Nanobody variants against the flagellar secretion chaperone FliS

The nanobody covers a mostly helical surface of FliS, where leucines and aromatic side chains lie among polar and acidic residues, together with an adjoining loop. The target is the flagellar secretion chaperone FliS from Betaproteobacteria. Every structure and binding outcome here comes from prediction, and none has been measured.

Target sequence: MNMTAAIKAYSNVAIESKTHSSDPHKLILMLYQGALLSIASAKNQMMRNEIAAKGKSISQAIAIINEGLKASLDMKVGAPLVQNLSDLYDYMCQRLLVANMKNDTAILDEVSTLLIDLRGAWEGIRPIEARPQTNSPQQPAAKMPLVYGRM

Starting nanobody: QVQLVESGGGLVQPGGSLRLSCAASGRTRHINFILYMAWFRQAPGQGLEAVATINLLTGSTYYADSVKGRFTISRDNSKNTLYLQMNSLRAEDTAVYYCAARVLNSGGFGYWGQGTLVTVSS

Here is the predicted structure of the unmutated complex.
């Protein structure tokens, strides 16, 4: 696990997390938090037209995702899951590059929402609020539109 | 798009056992990353009940109180296949069982199989 870039991104958060940093689960959550903080900084800097700072913040988010989160994947989790998660992290990094080139805050928000949902799953947030249809599911086709599942 | 296909339903005596399978297929890249899978059931004239859920990222499971200790949700890590082992079946377990998936950033279970009927009867 490459913690160097993540520690730099976590300056304030790392103080509280260091008391528990030997826990691999806690370290993964720190990486999610660091990436999210870097993206939030980039968004603010983008809106303030701080081009150099924005580029640095996006580069830090990419380093956390690629060198921290992706590099720490446990190949024993399961081949399809590990590959899918690796591909997802690659997608996030590609989107962050596009956001940087286009100064597009909506793309920063896209990556943030993906990271937030993943962090929730790592935190063990139970999806107890399954969203059943009223009284019964309409016999769902093999491919239900995502629109029915959107918030 | 994610496709879910259930199998393994049928007629079984009270006290018996049955194992349901759910094969998940389709693209699982960035927009179809399956985060949770679950079994739901619907008895005749009843609403939909969440039976068991598994977090595919952590492996953590959740069960409805009505099935705890009798049902086990599991997954084959080398395949995109979800299982529900149902033991000590009772008449009240009679229902159509649905496999469902929640993809990343969807807010809920948006993908459903067609259902498989389980009948527990003498």
């Amino acid at each position: 696990m490459n913690m160097t870039a993540a520690i730099k991104a976590y300056s304030n958060v790392a103080i509280e997390s260091k008391t528990h940093s030997s826990d691999p689960h806690k370290l993964i959550l720190m990486l999610y938090q660091g990436a999210l903080l870097s993206i939030a900084s980039a968004k603010n800097q983008m809106m303030r037209n701080e081009i150099a700072a924005k580029g640095k913040s996006i580069s830090q988010a990419i380093a956390i995702i690629n060198e921290g989160l992706k590099a720490s994947l446990d190949m024993k989790v399961g081949a399809p899951l590990v590959q899918n998660l690796s591909d997802l992290y690659d997608y996030m990094c590609q989107r962050l590059l596009v956001a940087n080139m286009k100064n597009d805050t909506a793309i920063l928000d896209e990556v943030s929402t993906l990271l937030i949902d993943l962090r929730g799953a790592w935190e063990g947030i139970r999806p107890i609020e399954a969203r059943p249809q009223t009284n019964s599911p309409q016999q769902p086709a093999a491919k239900m539109p995502l629109v029915y599942g959107r918030m | 798009q994610v496709q879910l296909v259930e199998s393994g339903g049928g007629l079984v005596q009270p006290g018996g056992s049955l194992r349901l399978s759910c094969a998940a297929s389709g693209r699982t890249r960035h927009i179809n990353f399956i985060l949770y899978m679950a079994w739901f059931r619907q008895a005749p004239g009843q609403g939909l009940e969440a039976v068991a859920t598994i977090n595919l990222l952590t492996g953590s499971t959740y069960y409805a109180d009505s099935v705890k200790g009798r049902f086990t949700i599991s997954r084959d890590n080398s395949k995109n296949t979800l299982y529900l082992q149902m033991n000590s079946l009772r008449a009240e377990d009679t229902a159509v069982y649905y496999c469902a998936a929640r993809v990343l950033n969807s807010g809920g279970f948006g993908y459903w199989g067609q259902g498989t009927l389980v009948t527990v009867s003498s």

In the starting model, the binder's CDR1 reaches the target helix running from L81 to Y91, its CDR2 lies by target A121, W122 and R126, and its CDR3 meets target L114 and D117. Each mutant is made from the best design so far and compared with it, and all changes are in the binder.

The CDR1 mutant Y36A underperforms the starting design in silico by a wide margin. The tyrosine rests against target P127, a favorable pairing of an aromatic ring with a proline, and with alanine the complex cannot be modelled reliably. A lone methyl group may leave too much empty space beside the target loop.

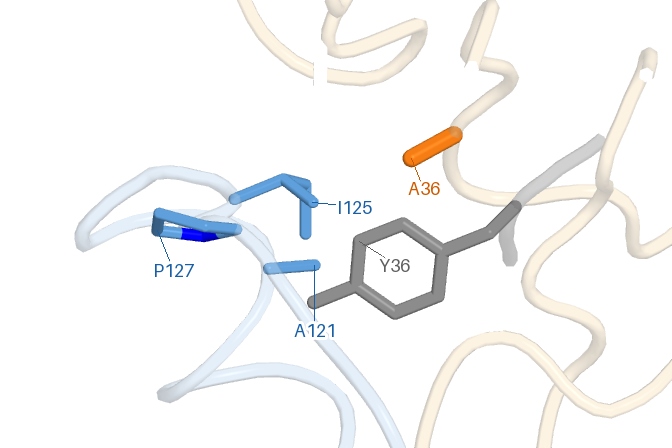
Y36A near target A121, I125 and P127, with the old side chain in gray, the new one in orange and target residues in blue. In every panel, a dashed line is a polar contact in that particular model; the text follows the consensus of the predictions, so the two can differ.

With F33G in CDR1 and N55V in CDR2, predicted binding is greatly reduced. Binder F33 covers target L81, N84, L85 and L88, while binder N55 forms a hydrogen bond to the backbone of target A121. Glycine removes the ring and valine removes the amide, and no dependable binding mode emerges. Either loss could be responsible.

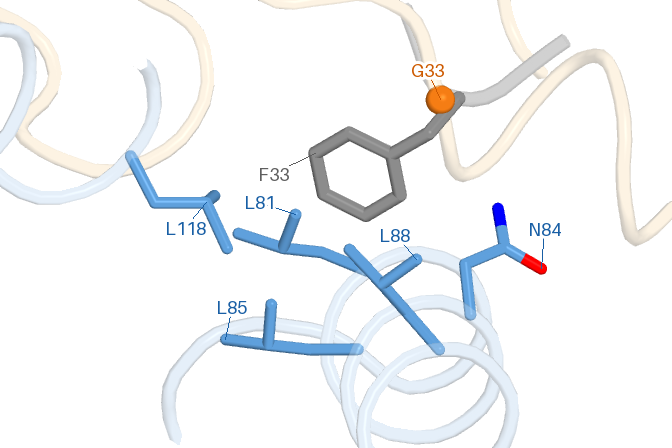
F33G, with the mutant laid onto the earlier design's pose, beside target L81, N84, L85, L88 and L118.

F109T, in CDR3, is expected to reduce affinity. Neither residue holds a consistent contact with the target, so the effect appears indirect. The binder moves, bringing its N32 against target N84 with a backbone hydrogen bond, while binder H30 leaves target Y91 and binder F33 leaves target L85. The new polar contact apparently does not repay the lost packing.

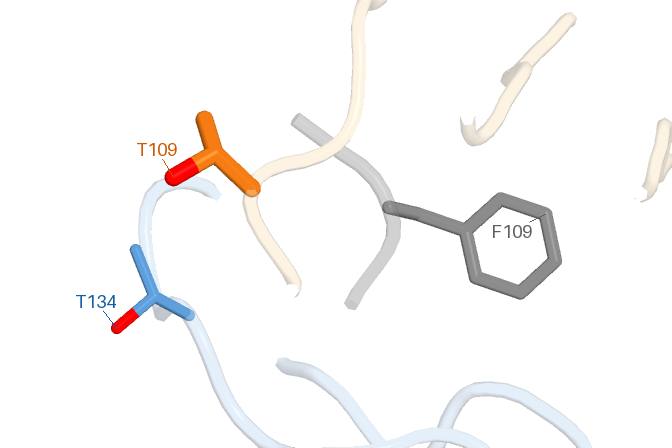
F109T, with the old binder laid onto the new pose, near target T134.

Combining L56R in CDR2 with S106L in CDR3 sharply reduces predicted binding. Binder L56 only grazes target L81, and binder S106 has no regular partner, yet the mutant cannot be placed on FliS with confidence. The contacts do not explain this, though a new charge near the target's leucines is one possible cause.

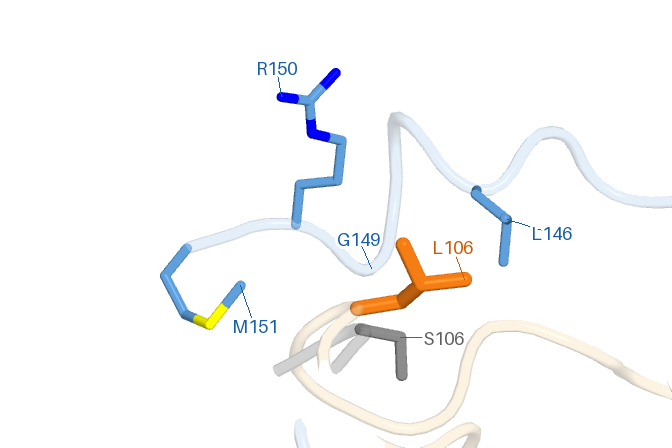
S106L, with the mutant laid onto the earlier design's pose, near target L146, G149, R150 and M151.

The mutant carrying H30V in CDR1 and L57V in CDR2 underperforms severely in silico. Beforehand, binder H30 lies against target Y91, and binder L57 against target A121 and W122; afterwards the placement is uncertain. Valine is shorter than leucine and branches closer to the backbone, so it may fail to reach the tryptophan, but the two changes are not tested apart.

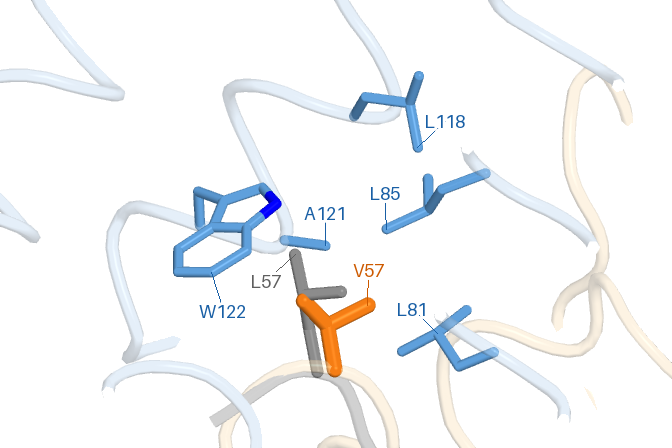
L57V among target L81, L85, L118, A121 and W122.

Predicted binding is reduced when F33I is paired with S106L. Isoleucine keeps hold of target N84, L85 and L88 but misses L81, and the new leucine only brushes target D117. The binder also shifts, separating its L35 from target A121. A broad ring may span this leucine patch better than a compact aliphatic group, although S106L could share the blame.

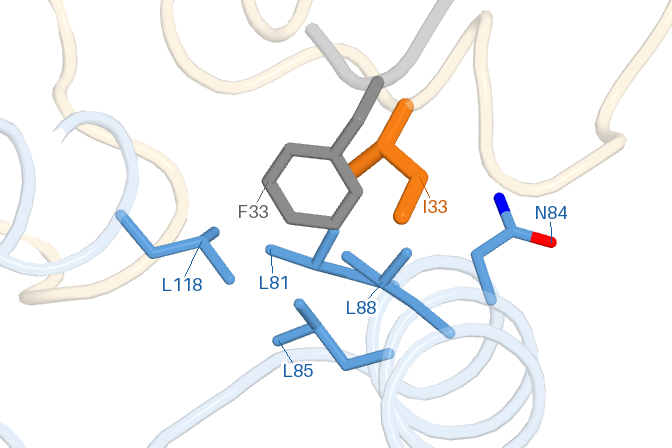
F33I beside target L81, N84, L85, L88 and L118.

L104V, in CDR3, outperforms the starting design in silico. Valine gives up target L88 but stays against target L114, D117 and L118. As the binder resettles, its F33 reaches target L118, its F109 meets target P127 and its W112 meets target Y148. The smaller hydrophobic side chain plausibly lets other residues seat more closely. L104V is carried forward in the best design so far.

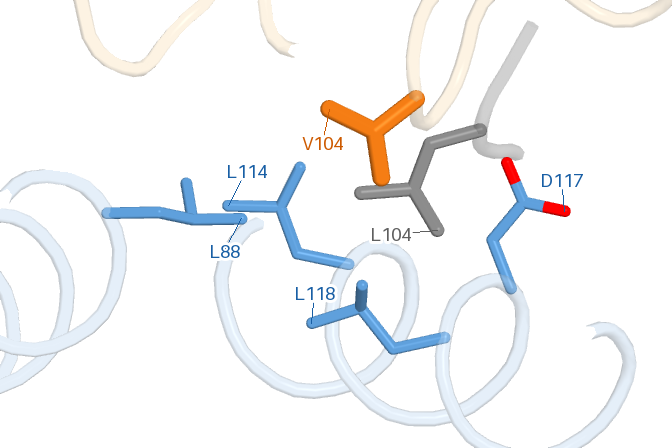
L104V beside target L88, L114, D117 and L118.

L57F reduces predicted binding relative to the L104V design. The ring retains target A121 and W122 and adds target A6, L85 and L118, along with a backbone hydrogen bond to target T4. However, the binder moves and its W112 loses target Y148. The extra bulk may disturb the overall fit, a reminder that touching more of the target need not make a better design.

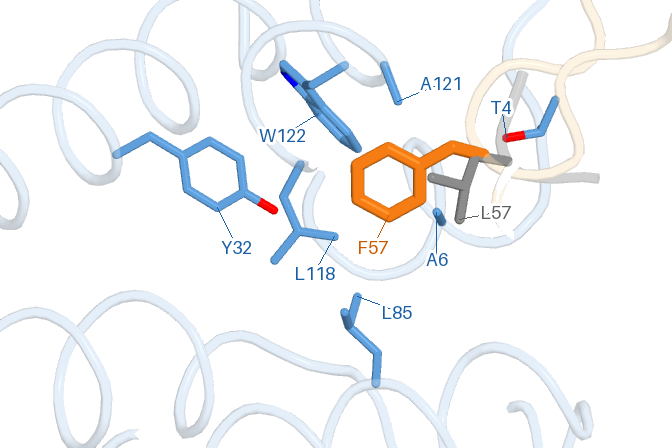
L57F among target T4, A6, L85, L118, A121 and W122.

The CDR3 change R102W is expected to lower affinity. Arginine forms a salt bridge with target D117, whereas tryptophan makes only glancing contact with target I128. Binder L35 also slips off target A121, and binder W112 off target Y148. The likely cost is that the aspartate loses its positive partner, a role a neutral ring cannot fill.

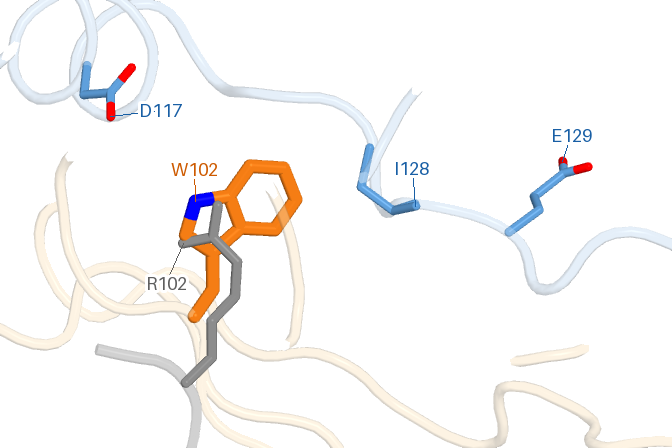
R102W near target D117, I128 and E129.

Together, F33L and V104N underperform the best design so far by a large margin in silico. Binder F33 and V104 cover target L81, L85, L88, L114 and L118 between them, and the mutant yields no trustworthy complex. Shrinking the ring while placing a polar amide against leucines probably weakens this hydrophobic center, though the share of each change is unknown.

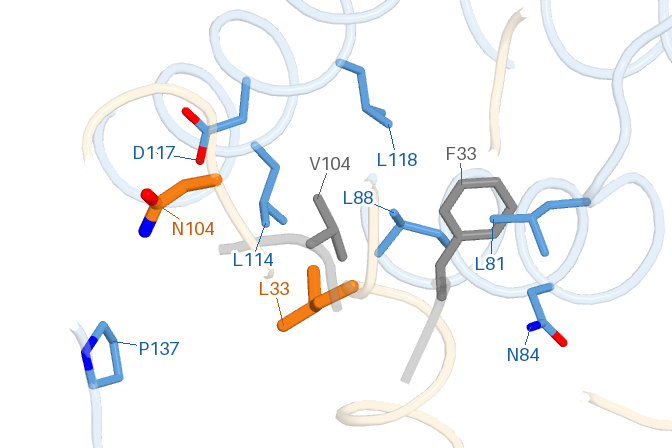
F33L and V104N beside target L81, N84, L88, L114, D117 and L118.

With T58L in CDR2 and G107Q in CDR3, predicted binding is improved. Leucine lies against target W122 as threonine does, but offers the indole more nonpolar surface. Position 107 trades a faint contact with target I128 for equally faint ones with target E129 and Q133. In the adjusted pose, binder F109 leaves target P127 and binder W112 leaves target Y148, so neither contact seems essential. Better packing on the tryptophan is a reasonable explanation, but neither change is isolated. Both are carried forward.

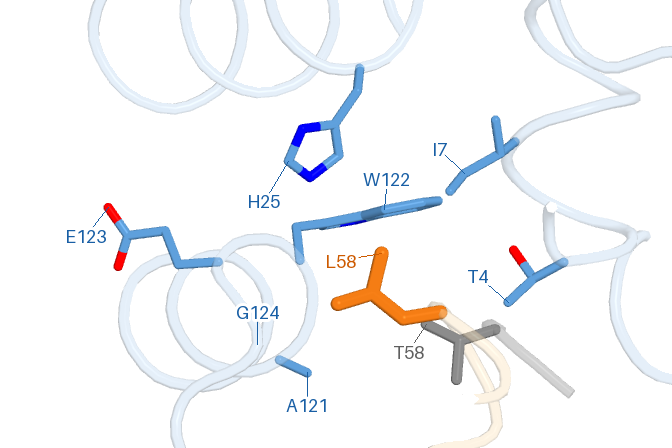
T58L near target H25, A121, W122, E123 and G124.

L35G, in CDR1, is expected to reduce affinity greatly. The leucine sits against target D117 and A121, and without it the binder finds no convincing position. The small target alanine presumably leaves room on the helix that leucine fills, and glycine may both empty that space and loosen the binder's loop.

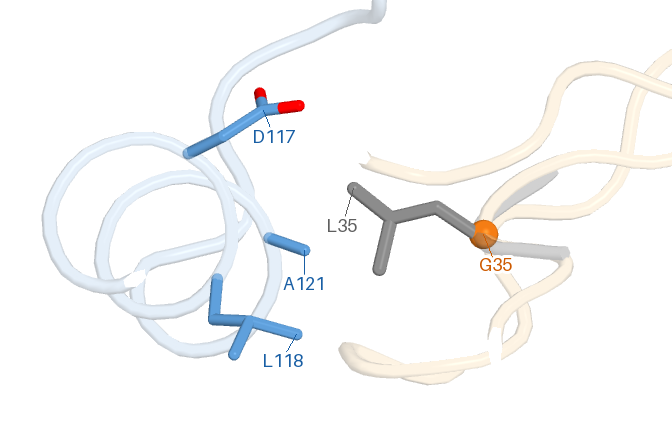
L35G, with the mutant laid onto the earlier design's pose, beside target D117, L118 and A121.

In silico, F109R underperforms heavily. In the best design so far, the phenylalanine rests on target E129 and A130, whereas arginine merely skims target K143. The binder shifts so that its I31 gains target Y91, but its L35 loses target A121, its V104 loses target L118 and its N105 loses a hydrogen bond to target T113. As with F109T, the effects spread well beyond the changed residue, suggesting that phenylalanine helps set how the binder sits.

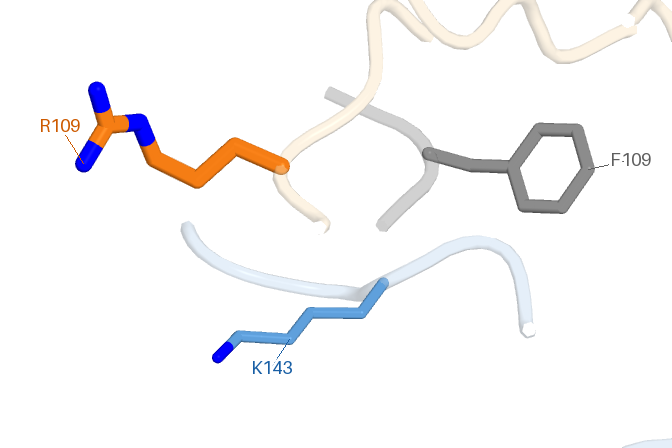
F109R, with the old binder laid onto the new pose, near target K143.

H30P is expected to enhance affinity. Histidine contacts target L88 and Y91, while proline contacts target D87 and Y91. Nearby, binder R27 now lies against target N84 and forms a hydrogen bond to it, and binder I31 joins in on target Y91, at the price of a hydrogen bond from binder Y62 to the backbone of target G124. A compact residue may let CDR1 settle closer along the helix. H30P is carried forward.

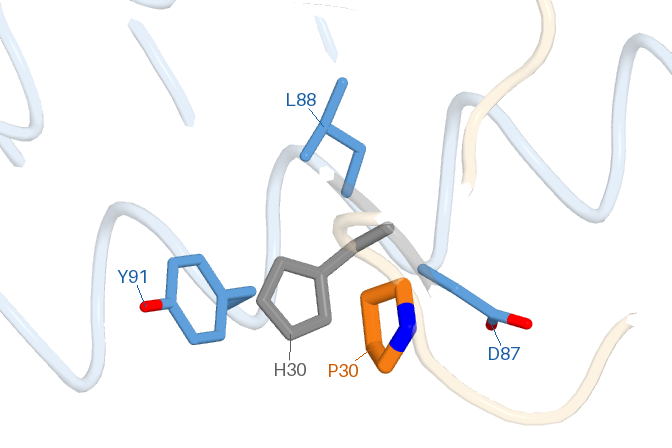
H30P beside target D87, L88 and Y91.

P30A leaves predicted binding essentially unchanged. Alanine meets the same target residues, D87 and Y91, and a shift brings binder W112 back to target Y148. This suggests that the advantage over histidine comes from small size more than from proline's rigidity. The best design so far keeps its proline.

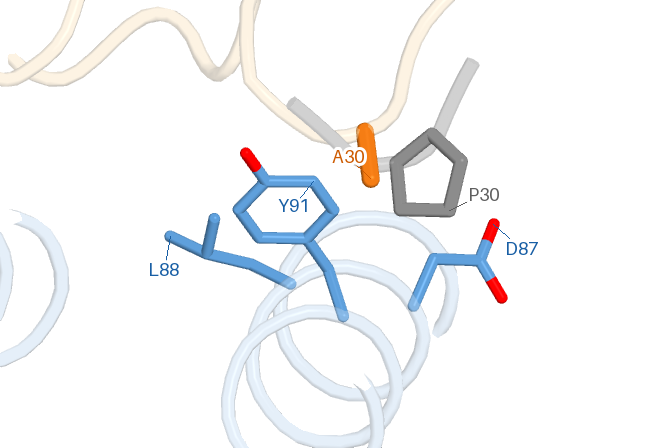
P30A beside target D87, L88 and Y91.

The CDR1 mutant R27Y performs about as well in silico as the best design so far. Tyrosine stays against target N84 without the hydrogen bond, and binder P30 picks up target L88. The bond and the positive charge therefore seem dispensable, or else the added packing offsets their loss. Arginine is retained.

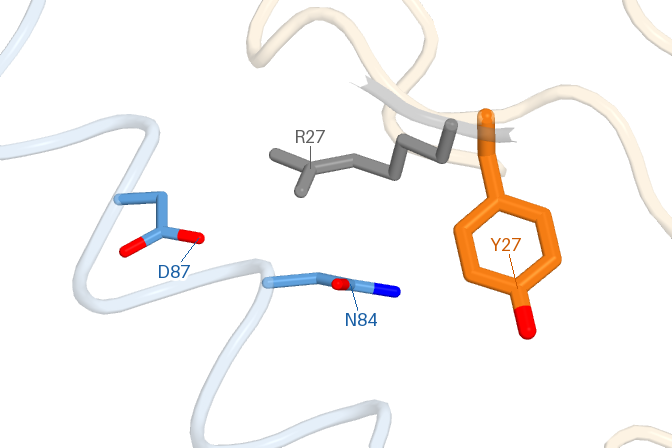
R27Y near target N84 and D87.

Y36T combined with S106M is expected to have little effect on affinity. Here the tyrosine contacts target A121 and P127 and forms a hydrogen bond to the backbone of target I125, while threonine hardly reaches P127. Methionine, like serine, only brushes target D117. Binder R102 moves onto target P127 and may partly stand in for the ring. The contrast with Y36A could reflect threonine's greater bulk, the methionine or the changes adopted in between, and the contacts do not settle which. Neither change is kept.

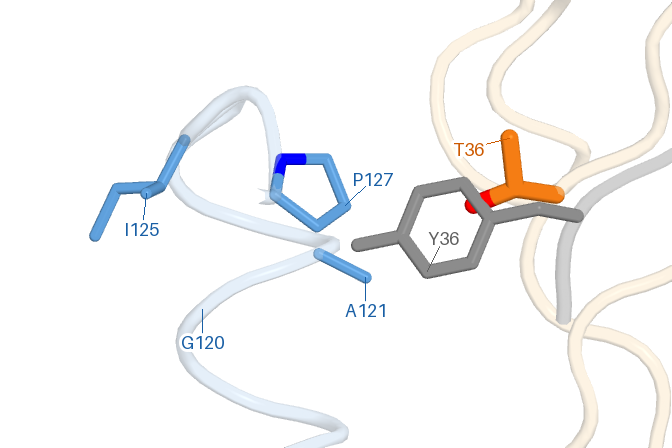
Y36T near target G120, A121, I125 and P127.

For L57G with F109W, predicted binding is strongly reduced. Glycine loses target W122 and scarcely meets target A121, while the new tryptophan lies on target P127 instead of A130. Binder T53, N55 and Y62 gain contacts with target P127, A121 and G124 respectively, but binder N105 loses its hydrogen bond to target T113. The gap left by the leucine is a plausible cause, though the larger ring at 109 may contribute.

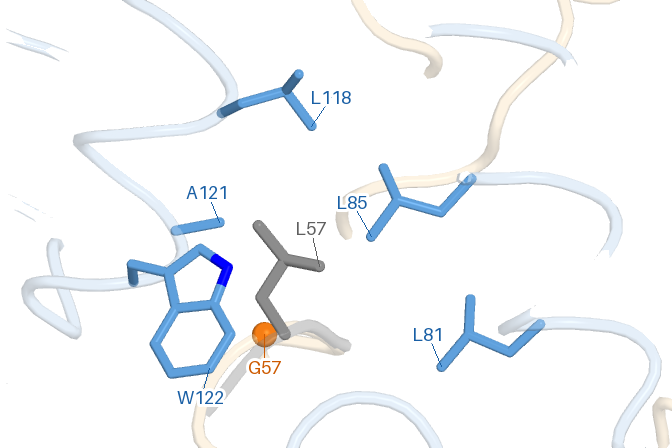
L57G among target L81, L85, L118, A121 and W122.

The best design overall carries H30P, T58L, L104V and G107Q. It far outperforms the starting nanobody in silico, and its interface is predicted with confidence.

Its sequence: QVQLVESGGGLVQPGGSLRLSCAASGRTRPINFILYMAWFRQAPGQGLEAVATINLLLGSTYYADSVKGRFTISRDNSKNTLYLQMNSLRAEDTAVYYCAARVVNSQGFGYWGQGTLVTVSS

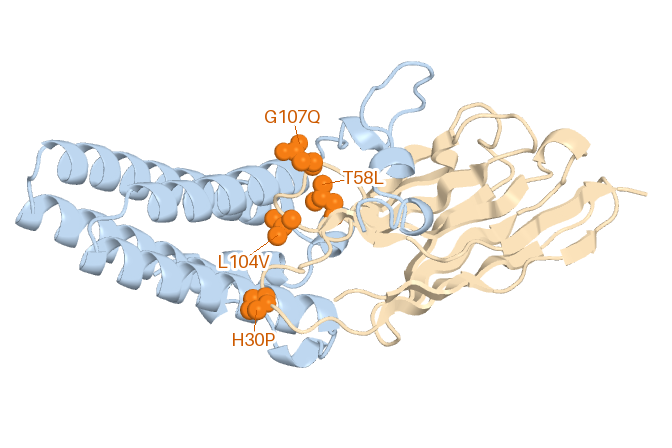
The whole final complex, with FliS in pale blue, the nanobody in pale orange and the side chains that differ from the start as orange spheres.

The predictions favor a binder that covers the leucines of FliS with hydrophobic side chains of well-matched size. Phenylalanine at binder position 33 spans target L81, L85, L88 and L118, valine at 104 suits target L114 and L118 better than leucine does, and leucine at 35 covers target A121. Leucines at 57 and 58 lie against target W122, although the latter is supported only in combination with glutamine at 107. Around this center, the models favor arginine at 102 to pair with target D117, a small residue such as proline or alanine at 30 beside target Y91, and phenylalanine at 109, apparently to steady the pose. Binder N55 and N105 supply hydrogen bonds in the model, though neither is tested alone. Position 27 accepts tyrosine, and position 36 accepts threonine in the improved design when paired with S106M.

The predictions argue against cutting back to glycine at 35 or alanine at 36, enlarging 57 to phenylalanine, trading the salt bridge at 102 for a ring, and putting threonine or arginine at 109. On the weaker evidence of paired changes, they also disfavor smaller residues at 33 or 57, a charge at 56 and a polar residue at 104.